The surface covered here belongs to MraZ, a transcriptional regulator from Bacillota, and consists of two helical stretches and the loop between them. One helix carries glutamates beside a methionine and a leucine, the loop offers backbone groups and a threonine, and the other helix presents arginines, alanines and a tyrosine.

Target sequence: MLVGKYQNSIDAKGRMIVPAKFRDELGQKCIVSKAIDKCLEIHPMSEWERFMEKLSKLPTADPKARQLARHFYASAVEGEIDKQGRLTLPQELREYANIGKDLVTVGSYEKIEVWSKEEWDSSENTKEMDPSQLAESMMNYDF

Starting nanobody: QVQLQESGGGLVQAGGSLRLSCAASGNISSFFEMGWYRQAPGKEREFVAAIFYNGRTDYADSVKGRFTISRDNAKNTVYLQMNSLKPEDTAVYYCASGFGYYWGQGTQVTVSS

The predicted pose of the binder on its target:
């Protein structure tokens, strides 16, 4: 179970320190991909397999479903956490997420979100609804 | 990197059958989802069939019941068995993977009346 928020940075070679609390849950190998938001996702291998299983249920004849699946699939890169706890974020993914130097890393139960500090602060500053309004708008979803 | 190579295209009479093959090489992405698309002259490329690593398949309505997609994971090969062929099935058939991210060069299928 991946939970918590951490602030860290990326080095000149595009490597981030993975929070120690996340390393056991991620394992040595993981998948880094684009998220729907302007951030990245890091998945344990078992959670990535579960996510791809969900994608396999999309109606492949629908071009929008293929485009959505391709967004995740084509961006996905296998990563390996080194002995110093570092994970390389490929340049294409860093560009997608506007990652410069400062990061916010958020546990999201089954995955980790990696945000640039700027994108994280911007998303918090542009919220138009408080949590009660958001919960009310979600009442017709099964969660 | 994924590479896809189609084979098995050709000329066949209406009502006949043809089997296409697509040999794939590359990383784990070439195994998750593979499919076939086709493009007739003057038309946009359209989805034909897809198969997933777990054997699940999906078909365009125009080919359901006539075409069968299958895979041989040991050979990294996907097949399209095309039965009861019609002149409107005439097209260049493309193998694809990654939900249409990777493409082969295509193989011509011509169905004569």
């Amino acid at each position: 179970m991946l939970v918590g928020k951490y602030q860290n940075s990326i080095d000149a070679k595009g490597r981030m320190i993975v929070p120690a609390k996340f390393r056991d849950e991620l394992g040595q190998k993981c998948i880094v991909s684009k998220a729907i938001d302007k951030c990245l996702e890091i998945h344990p291998m078992s959670e990535w397999e579960r996510f791809m299983e969900k994608l396999s249920k999309l109606p492949t004849a629908d071009p929008k479903a293929r485009q959505l699946a391709r967004h995740f699939y084509a961006s996905a890169v296998e990563g390996e956490i080194d002995k110093q706890g570092r994970l390389t974020l490929p340049q294409e993914l860093r560009e997608y997420a506007n990652i410069g130097k400062d990061l916010v890393t958020v546990g999201s139960y089954e995955k980790i979100e990696v945000w640039s500090k700027e994108e994280w602060d911007s998303s918090e500053n542009t919220k138009e609804m408080d949590p009660s309004q958001l919960a009310e708008s979600m009442m017709n979803y099964d969660f | 990197q994924v590479q896809l190579q189609e084979s098995g295209g050709g000329l066949v009479q209406a009502g006949g059958s043809l089997r296409l093959s697509c040999a794939a090489s590359g990383n784990i992405s070439s195994f998750f989802e593979m499919g076939w698309y086709r493009q007739a002259p003057g038309k946009e490329r359209e989805f034909v069939a897809a198969i997933f690593y777990n054997g699940r398949t999906d078909y365009a309505d125009s080919v359901k019941g006539r075409f069968t997609i299958s895979r041989d994971n040991a050979k990294n090969t996907v097949y399209l068995q095309m039965n009861s062929l019609k002149p409107e099935d005439t097209a260049v058939y493309y193998c694809a993977s990654g939900f249409g991210y990777y493409w082969g060069q295509g193989t011509q299928v011509t169905v004569s009346s």

Residues are numbered sequentially along each chain, without an antibody numbering scheme. All structures and binding effects below are computed predictions, not experimental results.

## Round 1: D58Q

D58Q, in the binder's CDR2, is predicted to stabilize the complex. The aspartate rests against target T60 and hydrogen bonds to its backbone. Glutamine keeps those contacts and adds hydrogen bonds to the T60 side chain and the backbone of target S56 and L58. Its longer, neutral side chain can both donate and accept hydrogen bonds, which probably suits this loop.

Elsewhere, binder F32 loses contact with target S56, and binder R56 comes near the similarly charged target K57. Even so, this design becomes the running best.

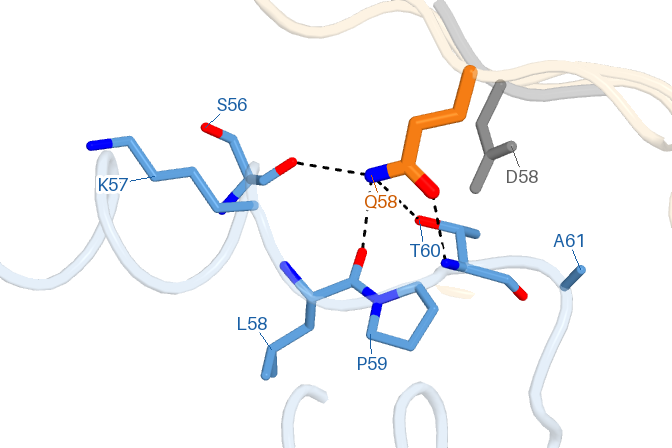
D58Q beside target S56, L58 and T60, with the old side chain in gray, the new one in orange and target residues in blue. The close-ups each come from a single predicted structure, whose polar contacts are dashed; the discussion ignores those that don't recur across predictions.

## Round 2: S29R + F52S + N54L + R56L

With S29R + F52S + N54L + R56L, the design ranks higher. CDR2 gathers around target E53: binder S52 hydrogen bonds to it, L54 lies against it, and Y53 and L54 form backbone hydrogen bonds with it. Binder L56 gives up the arginine's hydrogen bond to target S56 but still touches target K57, now without a repelling charge.

In CDR1, R29 trades a backbone hydrogen bond to target Y73 for contact with target M45. Better engagement of E53 and less repulsion are both plausible reasons for the gain, but no single edit can be credited. All four are carried forward.

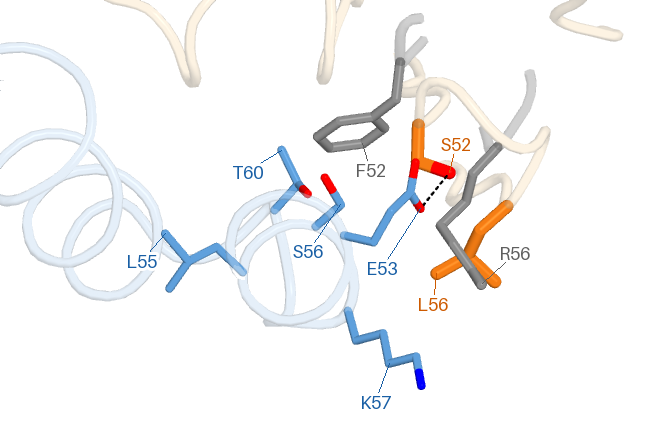
R56L and F52S with target E53, S56 and K57.

## Round 3: Y101I

Y101I, in CDR3, is predicted to be severely damaging. The tyrosine lies against target R70, Y73 and A74, and isoleucine touches the same residues, while binder F99 loses contact with target R66. These contacts hardly explain so large a drop. A flat ring may fit against arginine and tyrosine better than a branched chain does. Y101 stays.

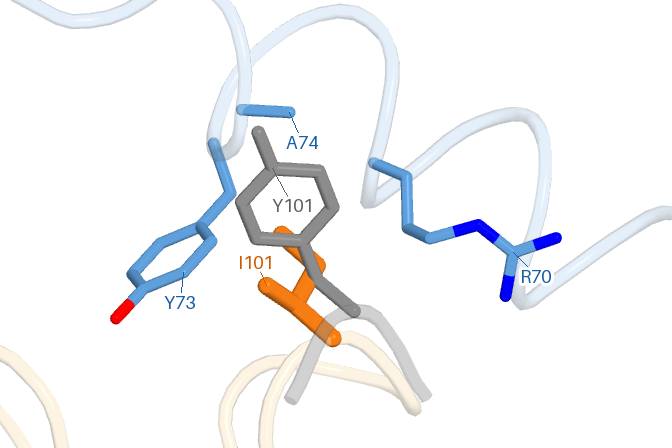
Y101I with target R70, Y73 and A74.

## Round 4: F99L

F99L ranks far lower than the running best. This CDR3 phenylalanine spans both target helices, touching L55 and S56 on one and R66, A69 and Y73 on the other, and it makes a backbone hydrogen bond to target R70. With leucine, the nanobody cannot be placed reliably on the target, suggesting that hydrophobicity without the broad ring is not enough. The edit is dropped.

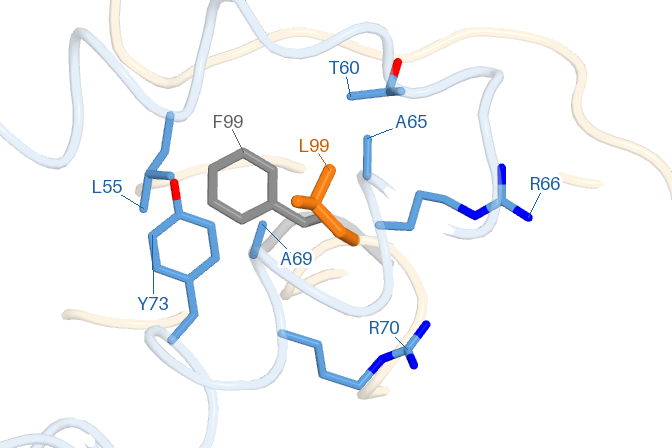
F99L among target L55, R66, A69, R70 and Y73.

## Round 5: F32W

The CDR1 edit F32W is predicted to be advantageous. Phenylalanine contacts target W48, E49 and M52. Tryptophan lets go of W48, keeps E49 and M52, and reaches target E53 with both packing and a hydrogen bond. Its ring NH can donate to a carboxylate, which may explain the gain.

Binder L56 also picks up contact with target S56, while binder Y53 and L54 lose their backbone hydrogen bonds to E53. W32 joins the running best.

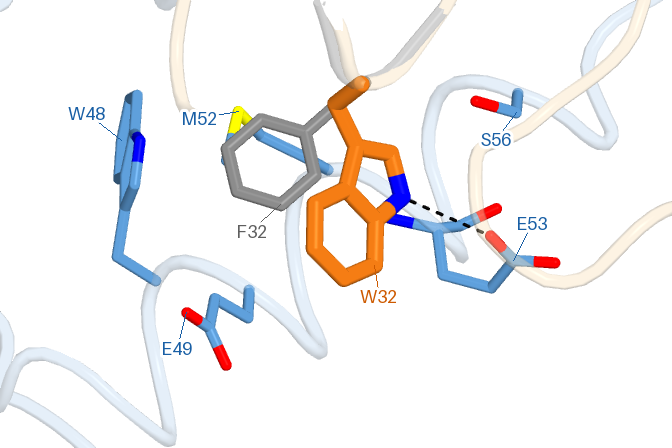
F32W with target W48, E49, M52 and E53.

## Round 6: W32L

W32L is predicted to destabilize the complex. Leucine still touches target E49 and M52 but misses E53, and binder L56 slips off target S56. The backbone hydrogen bonds from binder Y53 and L54 return without making up the difference. Since phenylalanine and leucine both lack the direct hold on E53, that interaction is a likely source of tryptophan's edge. W32 is retained.

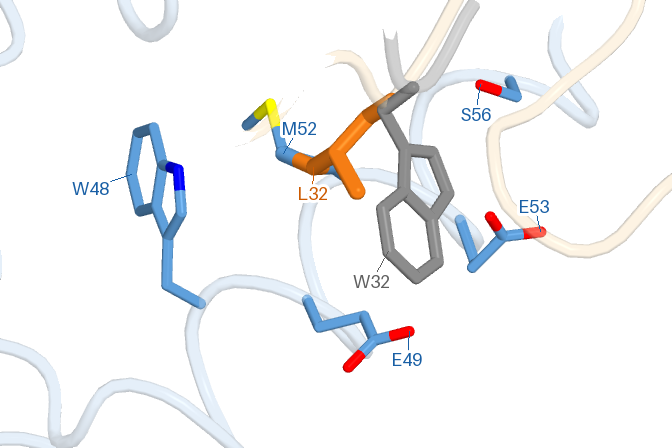
W32L with target E49, M52 and E53.

## Round 7: L56R + Q58V + G98W + F99Q

L56R + Q58V + G98W + F99Q ranks far lower and is discarded. No dependable bound structure emerges, so the old contacts are the only guide. The set restores a positive charge near target K57, removes the amide that bonds to the target loop, adds bulk near target R70 and Y73, and replaces the ring between the helices with a polar chain. Any of these could contribute.

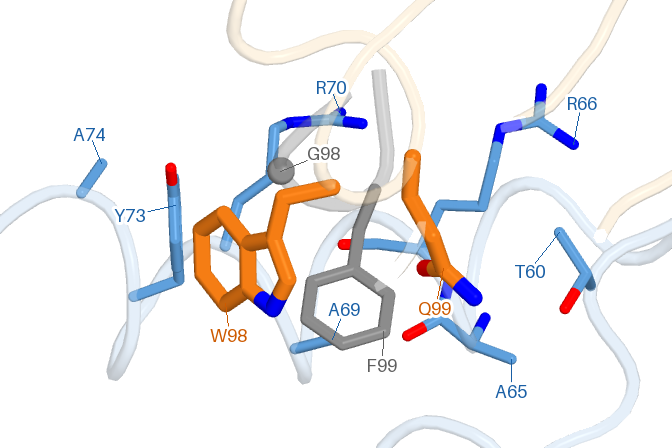
F99Q and G98W laid onto the earlier design's pose, near target R66, A69, R70 and Y73.

## Round 8: Y101S

Y101S is predicted to destabilize the complex strongly. The binding orientation becomes uncertain, and serine is probably too small to cover target R70, Y73 and A74 as tyrosine does. Together with the isoleucine result, this points to a need for the ring's size and shape. The running best is unchanged.

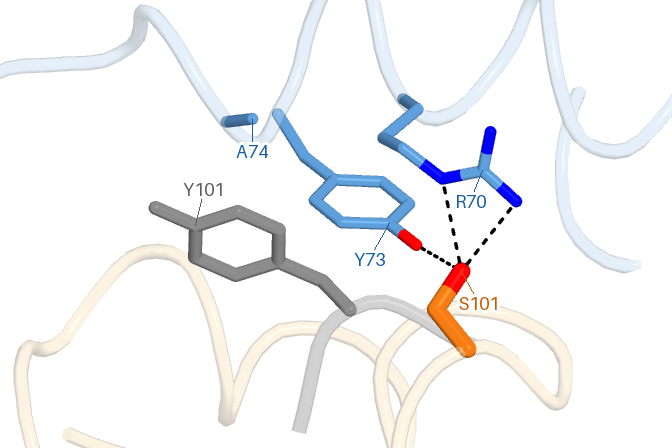
Y101S beside target R70, Y73 and A74.

## Round 9: F99G

The F99G variant ranks far lower and is set aside. In the running best, phenylalanine sits among target L55, S56, A69 and Y73, whereas glycine yields no trustworthy arrangement of the two proteins. Glycine could in principle still make the backbone hydrogen bond to target R70, so lost packing or a more flexible CDR3 is the likelier cause.

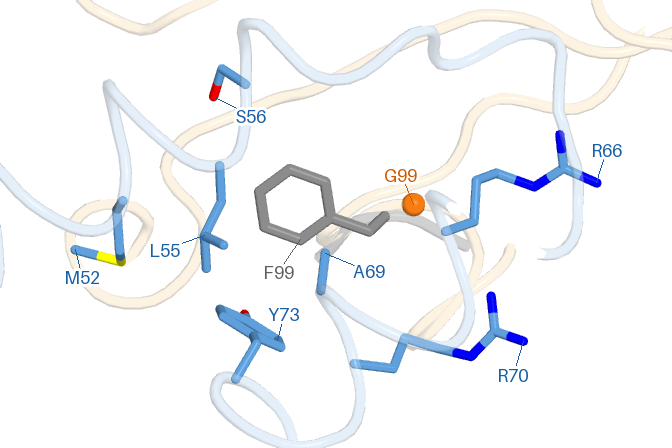
F99G superimposed on the earlier design's pose, with target L55, S56, A69 and Y73.

## Round 10: S52V

Back in CDR2, S52V is predicted to be highly damaging. Serine hydrogen bonds to target E53, while the valine variant has no well-defined binding mode. Putting a branched, nonpolar group beside the carboxylate in place of a hydroxyl may be the problem. The starting design did dock with phenylalanine here, so the cost probably also depends on shape or on neighboring residues. S52 stays.

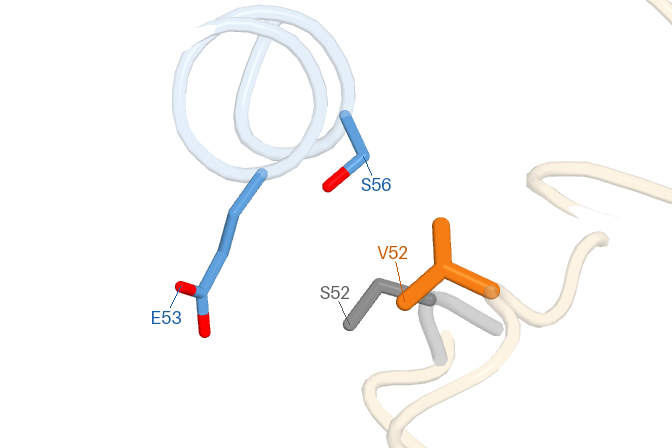
S52V with target E53 and S56.

## Round 11: E33V + S52T + L56D + G98A

Together, E33V + S52T + L56D + G98A are predicted to destabilize the complex severely, and none is kept. The modelled placement is too uncertain to show new contacts. Aspartate replaces a leucine that lies against target S56 and K57, and threonine keeps a hydroxyl near target E53 but adds a branch. Binder E33 and G98 only graze the target, though they might influence loop shape. The individual effects cannot be separated.

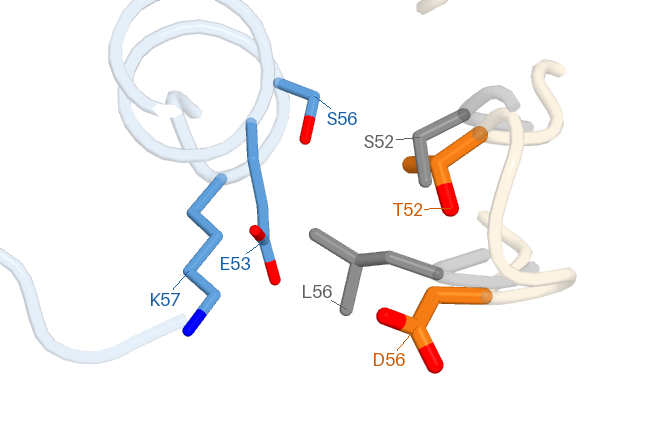
L56D and S52T with target E53, S56 and K57.

## Round 12: Y53V + L54I + G98E + Y102W

The combination Y53V + L54I + G98E + Y102W ranks far lower and is not carried forward. Before the edits, binder L54 rests on target E53 and binder Y102 on target Y73, while binder Y53 and G98 make only glancing contact. Afterward, no convincing complex is modelled. Branching next to the backbone in CDR2, or larger side chains in CDR3, might distort the loops, but the contacts do not identify a cause.

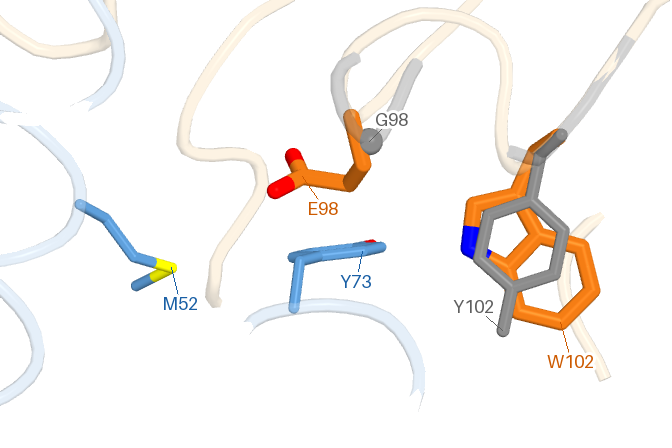
G98E and Y102W laid onto the earlier design's pose, with target M52 and Y73.

## Round 13: F99I

F99I is predicted to be severely damaging, so phenylalanine remains. Like leucine, isoleucine leaves the nanobody without a clear position on the target. Both are hydrophobic, which strengthens the inference that the patch formed by target L55, S56, A69 and Y73 needs the reach and flat face of a ring.

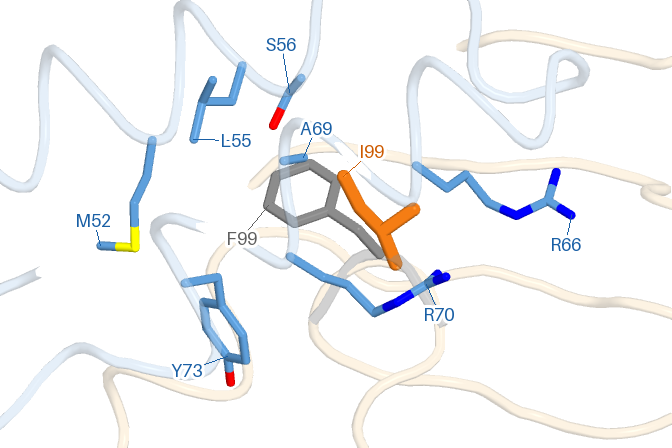
F99I overlaid on the earlier design's pose, among target L55, S56, A69 and Y73.

## Round 14: W32P + S52N + F99E + Y102L

W32P + S52N + F99E + Y102L ranks far lower, leaving the running best as it is. The set changes both side chains that hydrogen bond to target E53, removes rings that touch target Y73, and brings a charge to a largely nonpolar patch. No credible bound structure results. Earlier rounds show that binder positions 32, 52 and 99 are each sensitive, so several edits may share responsibility.

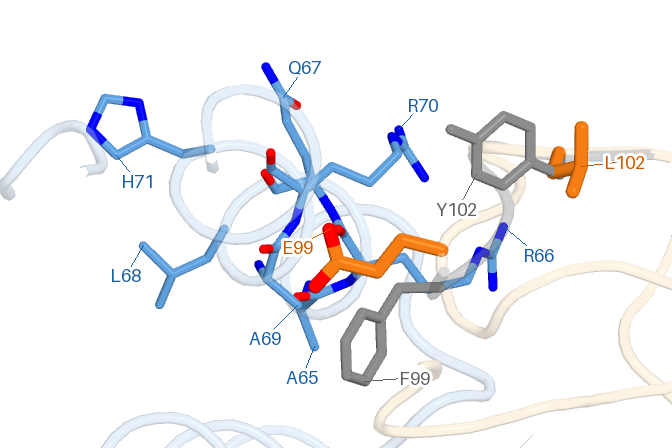
F99E and Y102L laid onto the earlier design's pose, near target R66, A69 and R70.

## Round 15: E33Y + G98W + F99L + Y101L

E33Y + G98W + F99L + Y101L is predicted to destabilize the complex greatly and is rejected. It adds rings at positions that scarcely meet the target and removes the F99 and Y101 rings from around target R70 and Y73. The docking is unresolved. F99L was very damaging alone in an earlier design, and the accompanying edits do not rescue it here.

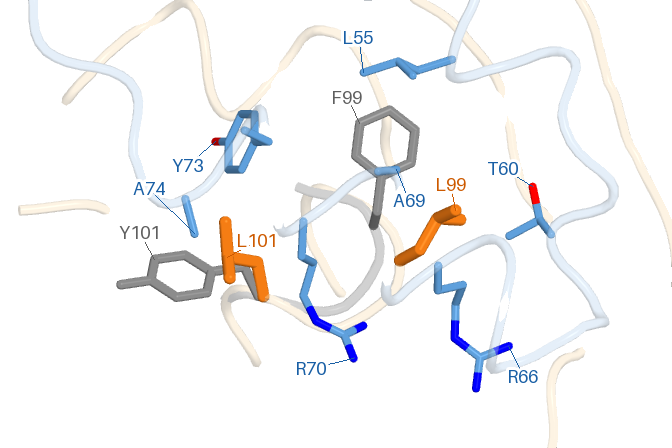
F99L and Y101L superimposed on the earlier design's pose, with target L55, A69, R70, Y73 and A74.

## The resulting design

The overall best is the design from round 5, carrying S29R + F32W + F52S + N54L + R56L + D58Q. It ranks far higher than the starting nanobody, and its interface is predicted with confidence.

Final sequence: QVQLQESGGGLVQAGGSLRLSCAASGNIRSFWEMGWYRQAPGKEREFVAAISYLGLTQYADSVKGRFTISRDNAKNTVYLQMNSLKPEDTAVYYCASGFGYYWGQGTQVTVSS

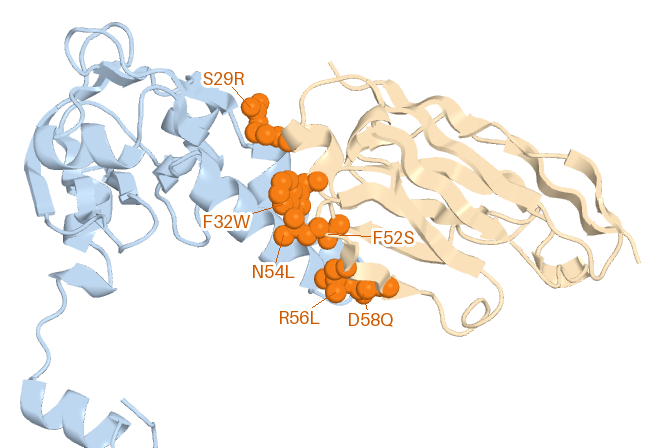
The whole final complex, with the target in pale blue, the binder in pale orange and side chains that differ from the start as orange spheres.

## What this target wants

The predictions favor aromatic side chains in CDR3: F99 to bridge the two helices and Y101 to cover target R70, Y73 and A74. Around target E53 they favor hydrogen bond donors, a large one at binder position 32 and a small one at 52. For the target loop around T60, a glutamine at binder position 58 that bonds to the backbone is preferred over aspartate.

Binder L54 and L56 add packing on the first helix, though their benefit is never isolated. Framework residues complete the modelled interface, with Y37 against target R66 and F47 and A50 against target T60, but no round tests them.

The predictions argue against aliphatic or small replacements for binder F99 and Y101, against leucine for W32, and against valine for S52. Every set that replaces binder G98 also fares badly, though always alongside other edits, so keeping that glycine is a precaution rather than a demonstrated need.